Q: The target is the N-terminal domain-containing protein of the Brachyspira magnesium transporter MgtE.

Target sequence: MLKELLLPEIEDLIEQNQWEDISEILSLWQEAETADLITSIKKNEDKINIFKTLPKEYSIKVFPELVSIDQEHIIESMTDDEKKRIT

Starting nanobody, numbered sequentially along the chain: QVQLVESGGGLVQAGGSLRLSCAASERLSSILIMGWFRQAPGKEREFVAAIGRRRDRTDYADSVKGRFTISRDNNKNTISLQMNSLKPEDTAVYYCAALGRSTPSLSDEDSYHWGQGTQVTVSS

Predicted complex (target, then binder):
């Protein structure tokens, strides 16, 4: 399946610090698909970086699709002003 | 949008070999994943092989493992499918497909970029 190679390709972009490229790719997907990808990322720092690079209106829709532990890690990384945007 | 053009199809006897090529209108480095699908008459389209941006990042359907090899040539802006030990069951239209940066849904294969297909016929 083409999609089975997707996670390794995204991990390469992470390793190359290509965060805007990742954001452009993911922001076209259904929000649940982006949430599922974030679940598959191993490092919490990378999950946070991906989420924070997403377009604001899109990220508001992705957040409720995330699993609870990922929501917690992302919230812990945010300022009070950032938290208001996703609630 | 990415345009894909397949070539290399034809008629071959069982046990023979063919090499398919797929040319892309955009640089391959901007395309995350490319691959081959096939469709026999009266059957659903099925996955054959995929390759990522790295040439060692490949996946194959069980039915073709060990017989088919997908490869990527960024200089020629093509992917290829080397098909060895061909069987009558391999008879199909072979389609090139790409999952690019502008693909709107990962779960909807119809939203992938597709070529027009090339016929492969394996006679017994």
């Amino acid at each position: 399946m083409l999609k089975e190679l997707l996670l390794p390709e995204i991990e390469d972009l992470i390793e190359q610090n290509q965060w805007e490229d990742i954001s452009e790719i993911l922001s076209l997907w259904q929000e649940a698909e982006t949430a599922d990808l974030i679940t598959s990322i191993k490092k919490n720092e990378d999950k946070i970086n991906i989420f924070k690079t997403l377009p604001k209106e899109y990220s508001i829709k992705v957040f409720p699709e995330l699993v609870s532990i990922d929501q917690e890690h992302i919230i812990e990384s945010m300022t009070d002003d950032e938290k208001k945007r996703i609630t | 949008q990415v345009q894909l053009v397949e070539s290399g199809g034809g008629l071959v006897q069982a046990g023979g070999s063919l090499r398919l090529s797929c040319a892309a209108s955009e640089r391959l480095s901007s395309i995350l994943i490319m691959g081959w699908f096939r469709q026999a008459p009266g059957k659903e389209r099925e996955f054959v092989a995929a390759i990522g941006r790295r040439r060692d990042r490949t996946d194959y359907a069980d039915s073709v493992k060990g017989r088919f090899t997908i490869s990527r040539d960024n200089n020629k802006n093509t992917i290829s499918l080397q098909m060895n030990s061909l069987k009558p069951e391999d008879t199909a239209v072979y389609y090139c497909a790409a999952l690019g940066r502008s693909t709107p849904s990962l779960s909807d294969e119809d939203s992938y970029h597709w070529g027009q297909g090339t016929q492969v016929t394996v006679s017994s």

A: All structures and binding outcomes here are computer predictions, not measurements.

Q: Does binding get worse or better with L99F in the binder's CDR3?

A: Better, the model predicts. L99 only grazes target L2 and L6, whereas phenylalanine packs against target L6 and W29. The larger ring probably fills out this hydrophobic patch. This mutant becomes the working design.

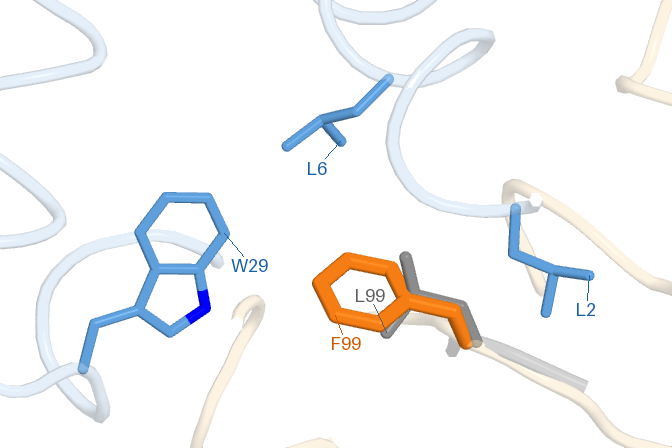
L99F beside target L2, L6 and W29, with the old side chain gray, the new one orange and target residues blue. Throughout, dashed lines are the polar contacts of just the one model drawn; the description keeps to bonds found in a majority of the models.

Q: With R53G in CDR2, does the binder become less sticky?

A: Yes, less sticky in the prediction. Glycine keeps the backbone hydrogen bond to target E9 but loses arginine's packing there. Binder R54 picks up E9, yet binder I33, F37 and F47 slip off target L2, suggesting that R53 helps seat the wider interface.

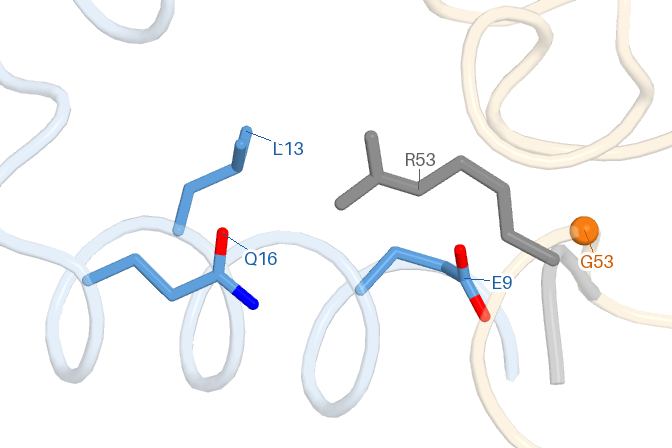
R53G with target E9, L13 and Q16.

Q: Would G52R, next door, help or hurt the interaction?

A: Hurt badly, by prediction. G52 lies just within reach of target L5 and E9, and with arginine no reliable complex emerges. The charge should suit E9, so lack of room is the likelier problem.

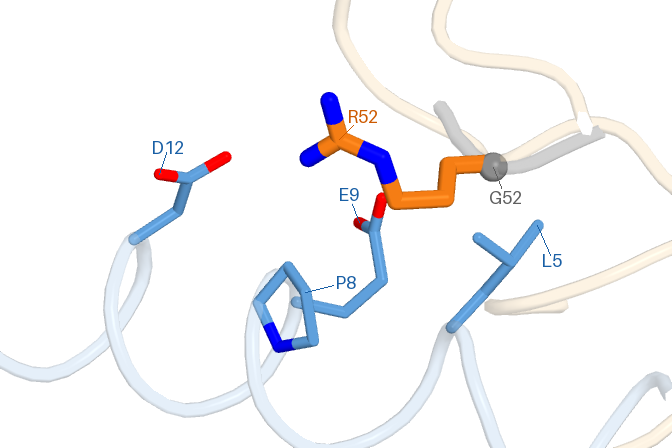
G52R laid onto the working design's pose, with target L5, P8, E9 and D12.

Q: How do S102T and S105N together, in CDR3, change binding?

A: They sharply erode predicted binding. Position 102 brushes target L28 either way. Binder S105 hydrogen-bonds to target E33, while asparagine only skims Q30 and E33, and binder D59 loses its bond to the target's M1 backbone. The lost bonds may matter, but neither edit can be blamed alone.

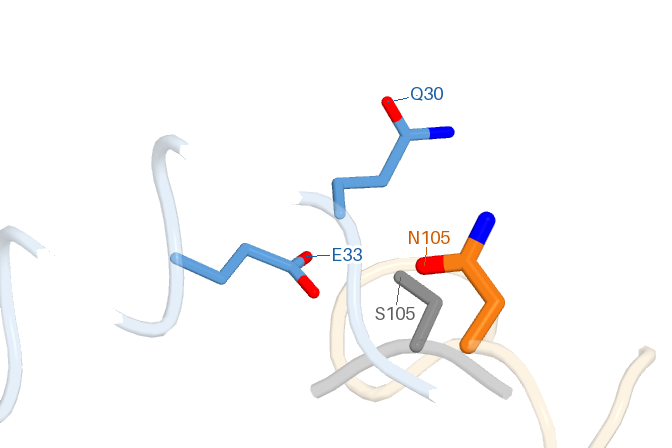
S105N with target Q30 and E33.

Q: I only want mutants that improve binding. Does I51Q in CDR2 qualify?

A: It doesn't; predicted binding goes down. Both side chains hardly reach target L5, but neighboring binder A50 stops packing against target L2. The effect may be indirect, through the shape of CDR2.

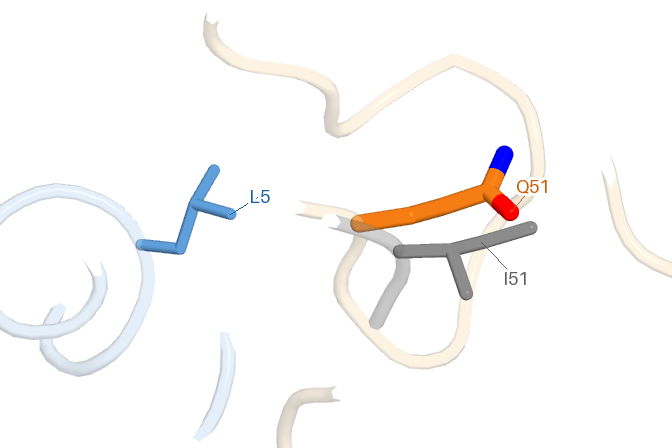
I51Q with target L5.

Q: Is R101S in CDR3 tolerated without loss of affinity?

A: No, much of the predicted affinity is lost. R101 forms salt bridges with target D21 and E24, whereas serine merely grazes target L28. Binder F99 also leaves target W29. This acidic patch seems to call for a long, positive side chain.

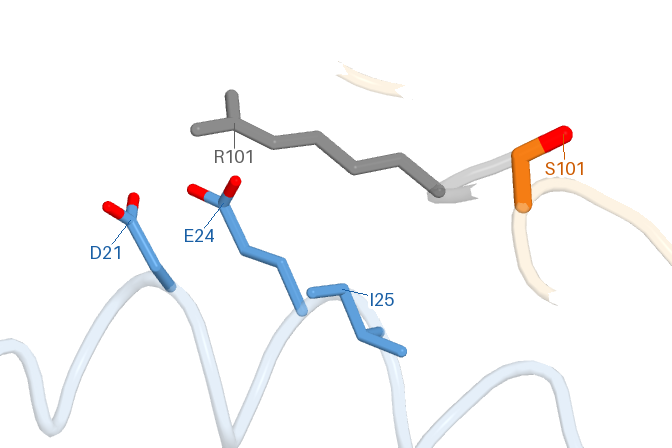
R101S with target D21, E24 and I25.

Q: Is binding worse or better with Y112A in CDR3?

A: Far worse, most likely. Y112 rests against target L2, and with alanine the model finds no convincing binding arrangement. A methyl group presumably cannot cover that leucine as a ring does.

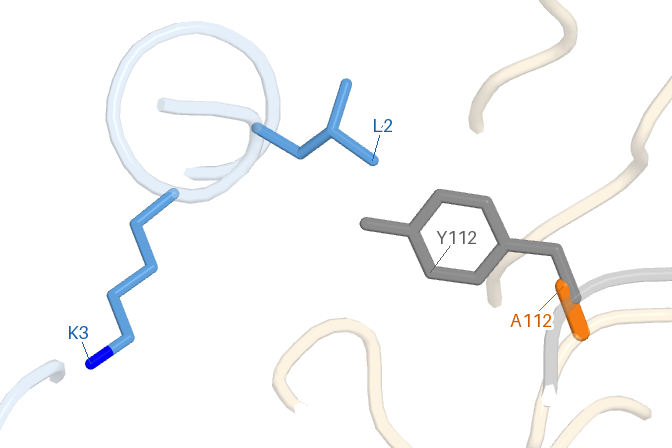
Y112A with target L2 and K3.

Q: With I51Q in CDR2 plus L106P in CDR3, does the binder become less sticky?

A: No, it is predicted to become stickier. Q51 remains marginal to target L5. Binder L106 packs against target K3, L6 and W29, with a backbone hydrogen bond to E33. Proline gives up K3 and that bond, keeps L6 and W29, and packs against E33. Since I51Q alone hurts, the gain probably comes from proline, perhaps by stiffening the loop. Both edits join the working design.

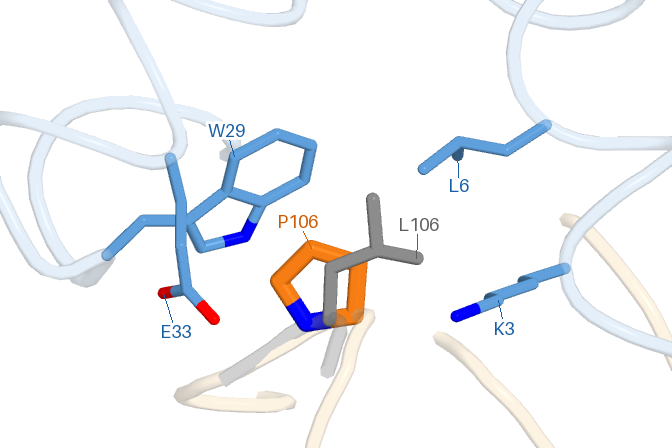
L106P with target K3, L6, W29 and E33.

Q: Would G35R in CDR1 help or hurt?

A: Hurt considerably, in the model. Like glycine, arginine hardly touches target L2, but binder framework residues F37 and F47 lose L2, and F47 also loses target M1. A bulky, charged group probably disrupts this hydrophobic pocket.

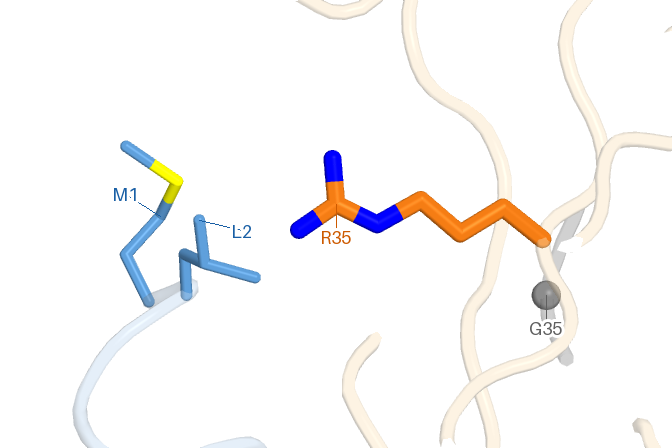
G35R with target M1 and L2.

Q: How do G52E in CDR2 and P104E in CDR3 change binding?

A: They greatly weaken computed binding. Binder E52 gains packing on target L5 but brings negative charge near target E9 and D12, and binder R57 loses its salt bridge to E9. Position 104 stays at the fringe of target L28, W29, Q30 and E33. Crowding and repulsion at 52 are plausible causes, though P104E may contribute.

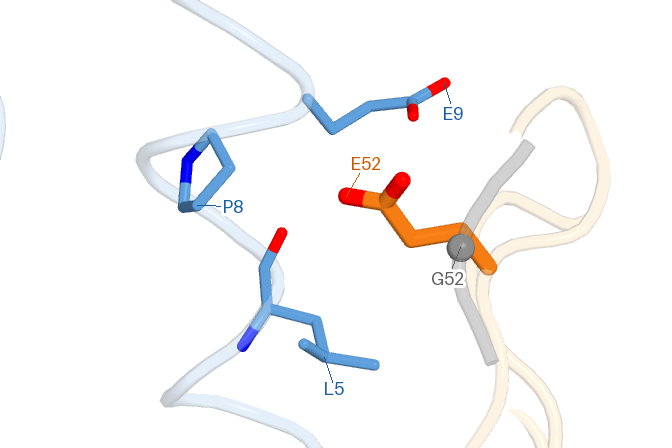
G52E with target L5, P8 and E9.

Q: Does G52R with R54Y, both in CDR2, qualify as an improvement?

A: It doesn't; predicted binding drops steeply. G52 lightly touches target L5 and E9, and R54 target E9 and D12, but the mutant has no dependable pose. G52R does this alone too, so tyrosine offers no rescue and its own effect is unclear.

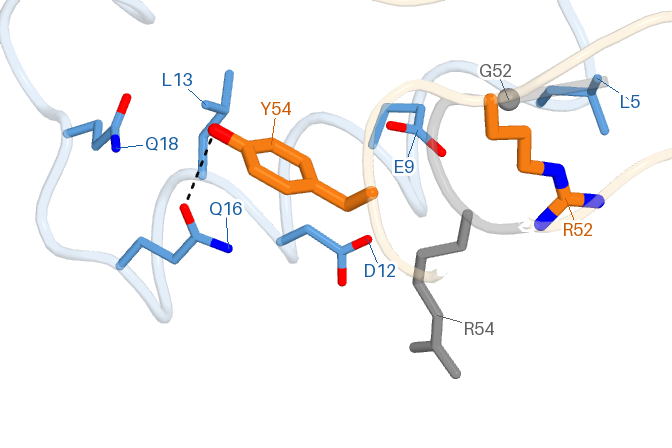
R54Y and G52R with target L5, E9, D12, L13, Q16 and Q18.

Q: Is Y112F in CDR3 tolerated without loss of affinity?

A: No, predicted affinity falls. Phenylalanine still packs against target L2, which may be why it does less harm than alanine. Tyrosine's hydroxyl seems to matter, but the contacts don't show why.

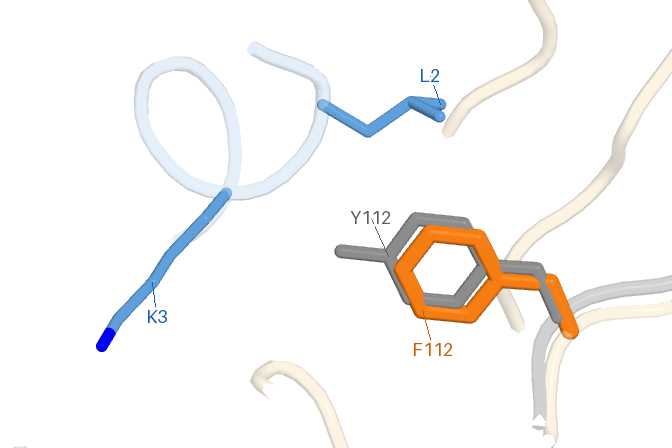
Y112F with target L2 and K3.

Q: Does binding get worse or better with G52A and R53V in CDR2?

A: Worse, most likely. Alanine packs against target E9, which glycine only brushes. Valine, however, keeps no lasting target contact, giving up R53's packing, salt bridge and backbone hydrogen bond with E9. That fits the R53G result, although alanine may share the blame.

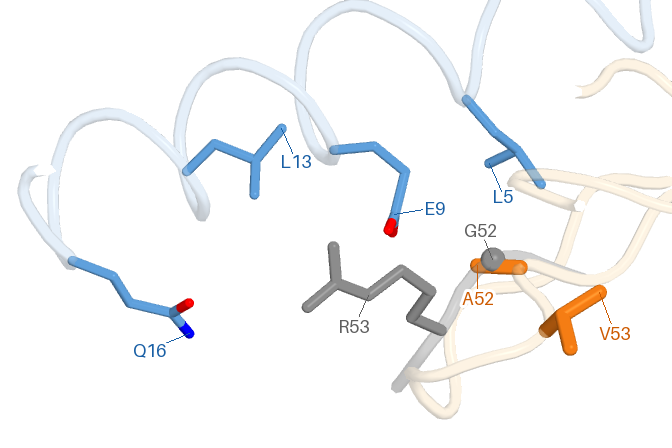
R53V and G52A with target L5, E9, L13 and Q16.

Q: With G35K in CDR1, does the binder become less sticky?

A: Yes, less sticky by prediction. Lysine loses glycine's faint contact with target L2, and binder F37, F47 and A50 all come off that leucine. As with arginine, a long charged chain appears to spoil the pocket.

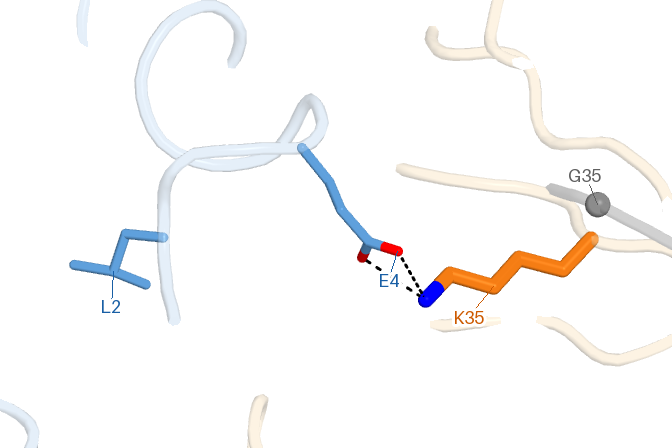
G35K with target L2 and E4.

Q: Would I33D in CDR1 help or hurt?

A: Hurt severely, the model suggests. I33 nestles against target L2, L5 and L6, and aspartate leaves no credible complex. Burying a charge among leucines is probably too costly.

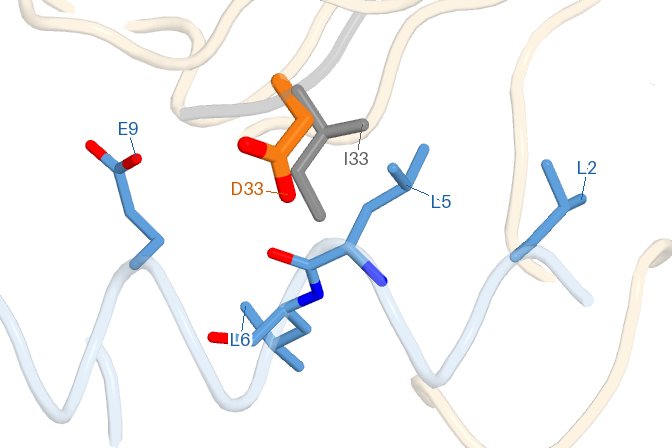
I33D with target L2, L5, L6 and E9.

Q: How does R57W in CDR2 change binding?

A: It leaves predicted binding about as is. R57 packs against target L5 and P8 and forms salt bridges with E9 and D12. Tryptophan instead lies against P8, E9 and D12, while binder R53 gains a salt bridge to D12. The trade apparently evens out, and the working design keeps arginine.

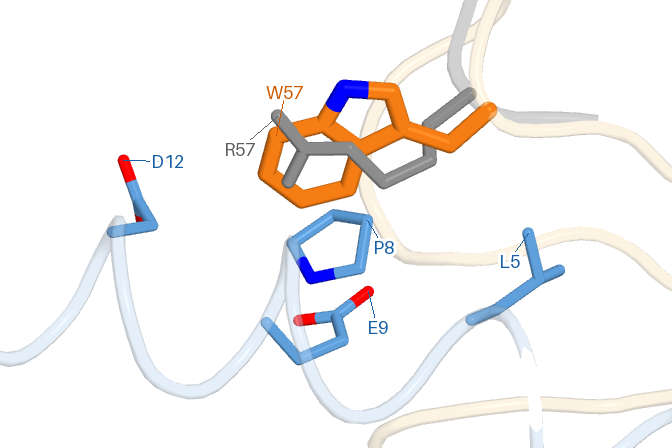
R57W with target L5, P8, E9 and D12.

Q: Does G100L in CDR3 qualify as an improvement?

A: It qualifies; predicted binding goes up. Neither glycine nor leucine holds a stable contact with the target, so contacts don't explain the gain. Leucine might restrain the loop between binder F99 and R101. It enters the working design.

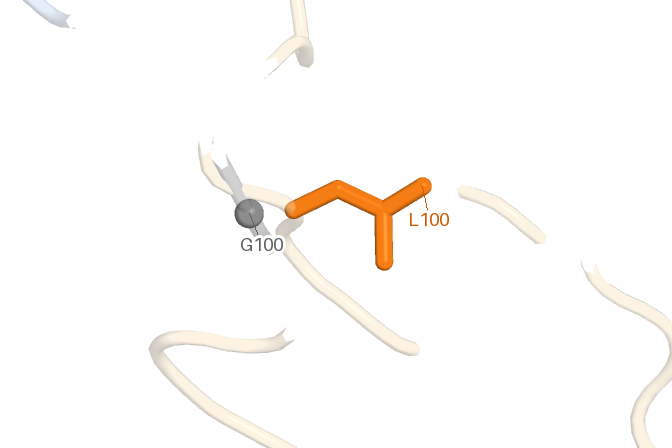
G100L, with no target residue close enough to draw.

Q: Is S102I in CDR3 tolerated without loss of affinity?

A: Yes, with predicted affinity essentially unchanged. Isoleucine packs against target L28, which serine only grazes, but this extra contact seems to add little. The working design keeps serine.

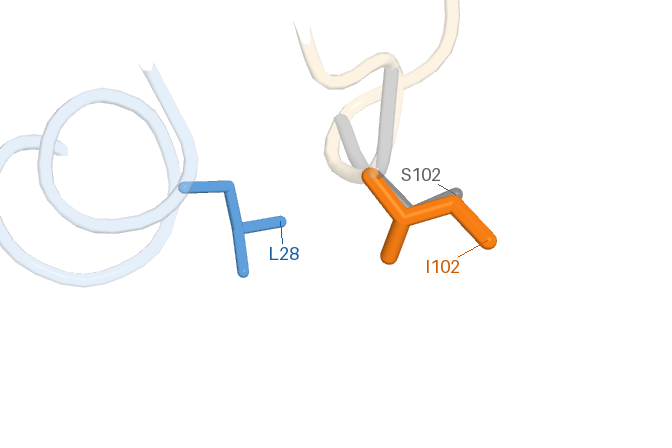
S102I with target L28.

Q: Which design is best overall?

A: The working design with I51Q, L99F, G100L and L106P, predicted to bind far better than the start, with a confidently modelled interface.

Final sequence: QVQLVESGGGLVQAGGSLRLSCAASERLSSILIMGWFRQAPGKEREFVAAQGRRRDRTDYADSVKGRFTISRDNNKNTISLQMNSLKPEDTAVYYCAAFLRSTPSPSDEDSYHWGQGTQVTVSS

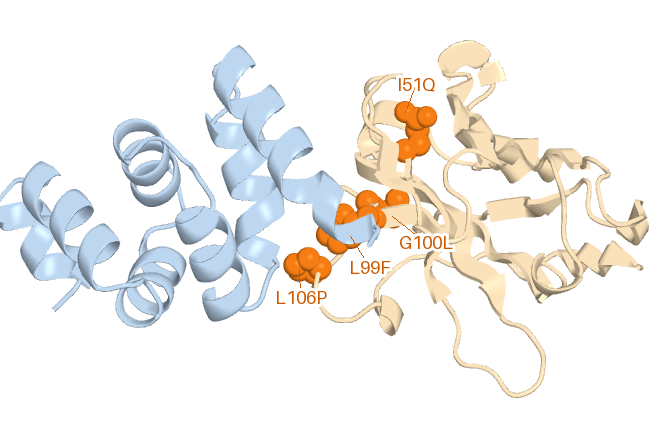
The final complex, with the target pale blue, the binder pale orange and side chains that differ from the start as orange spheres.

Q: What does this target want from a binder?

A: The predictions favor hydrophobic cover for target L2, L5, L6 and W29. That comes from isoleucine at binder 33, the framework rings F37 and F47, phenylalanine at 99, proline at 106 and tyrosine, ahead of phenylalanine, at 112. Leucine at 100 helps without a lasting target contact.

Around this core, they favor arginine at binder 53 for target E9 and at 101 for target D21, while binder serines 105 and 107 hydrogen-bond to target E33. Binder 57 also accepts tryptophan, and 102 isoleucine.

They favor keeping glycine at binder 35 and 52, and avoiding charge in the hydrophobic core, shortening R53, R101 or Y112, and probably acidic side chains near target E9 and D12.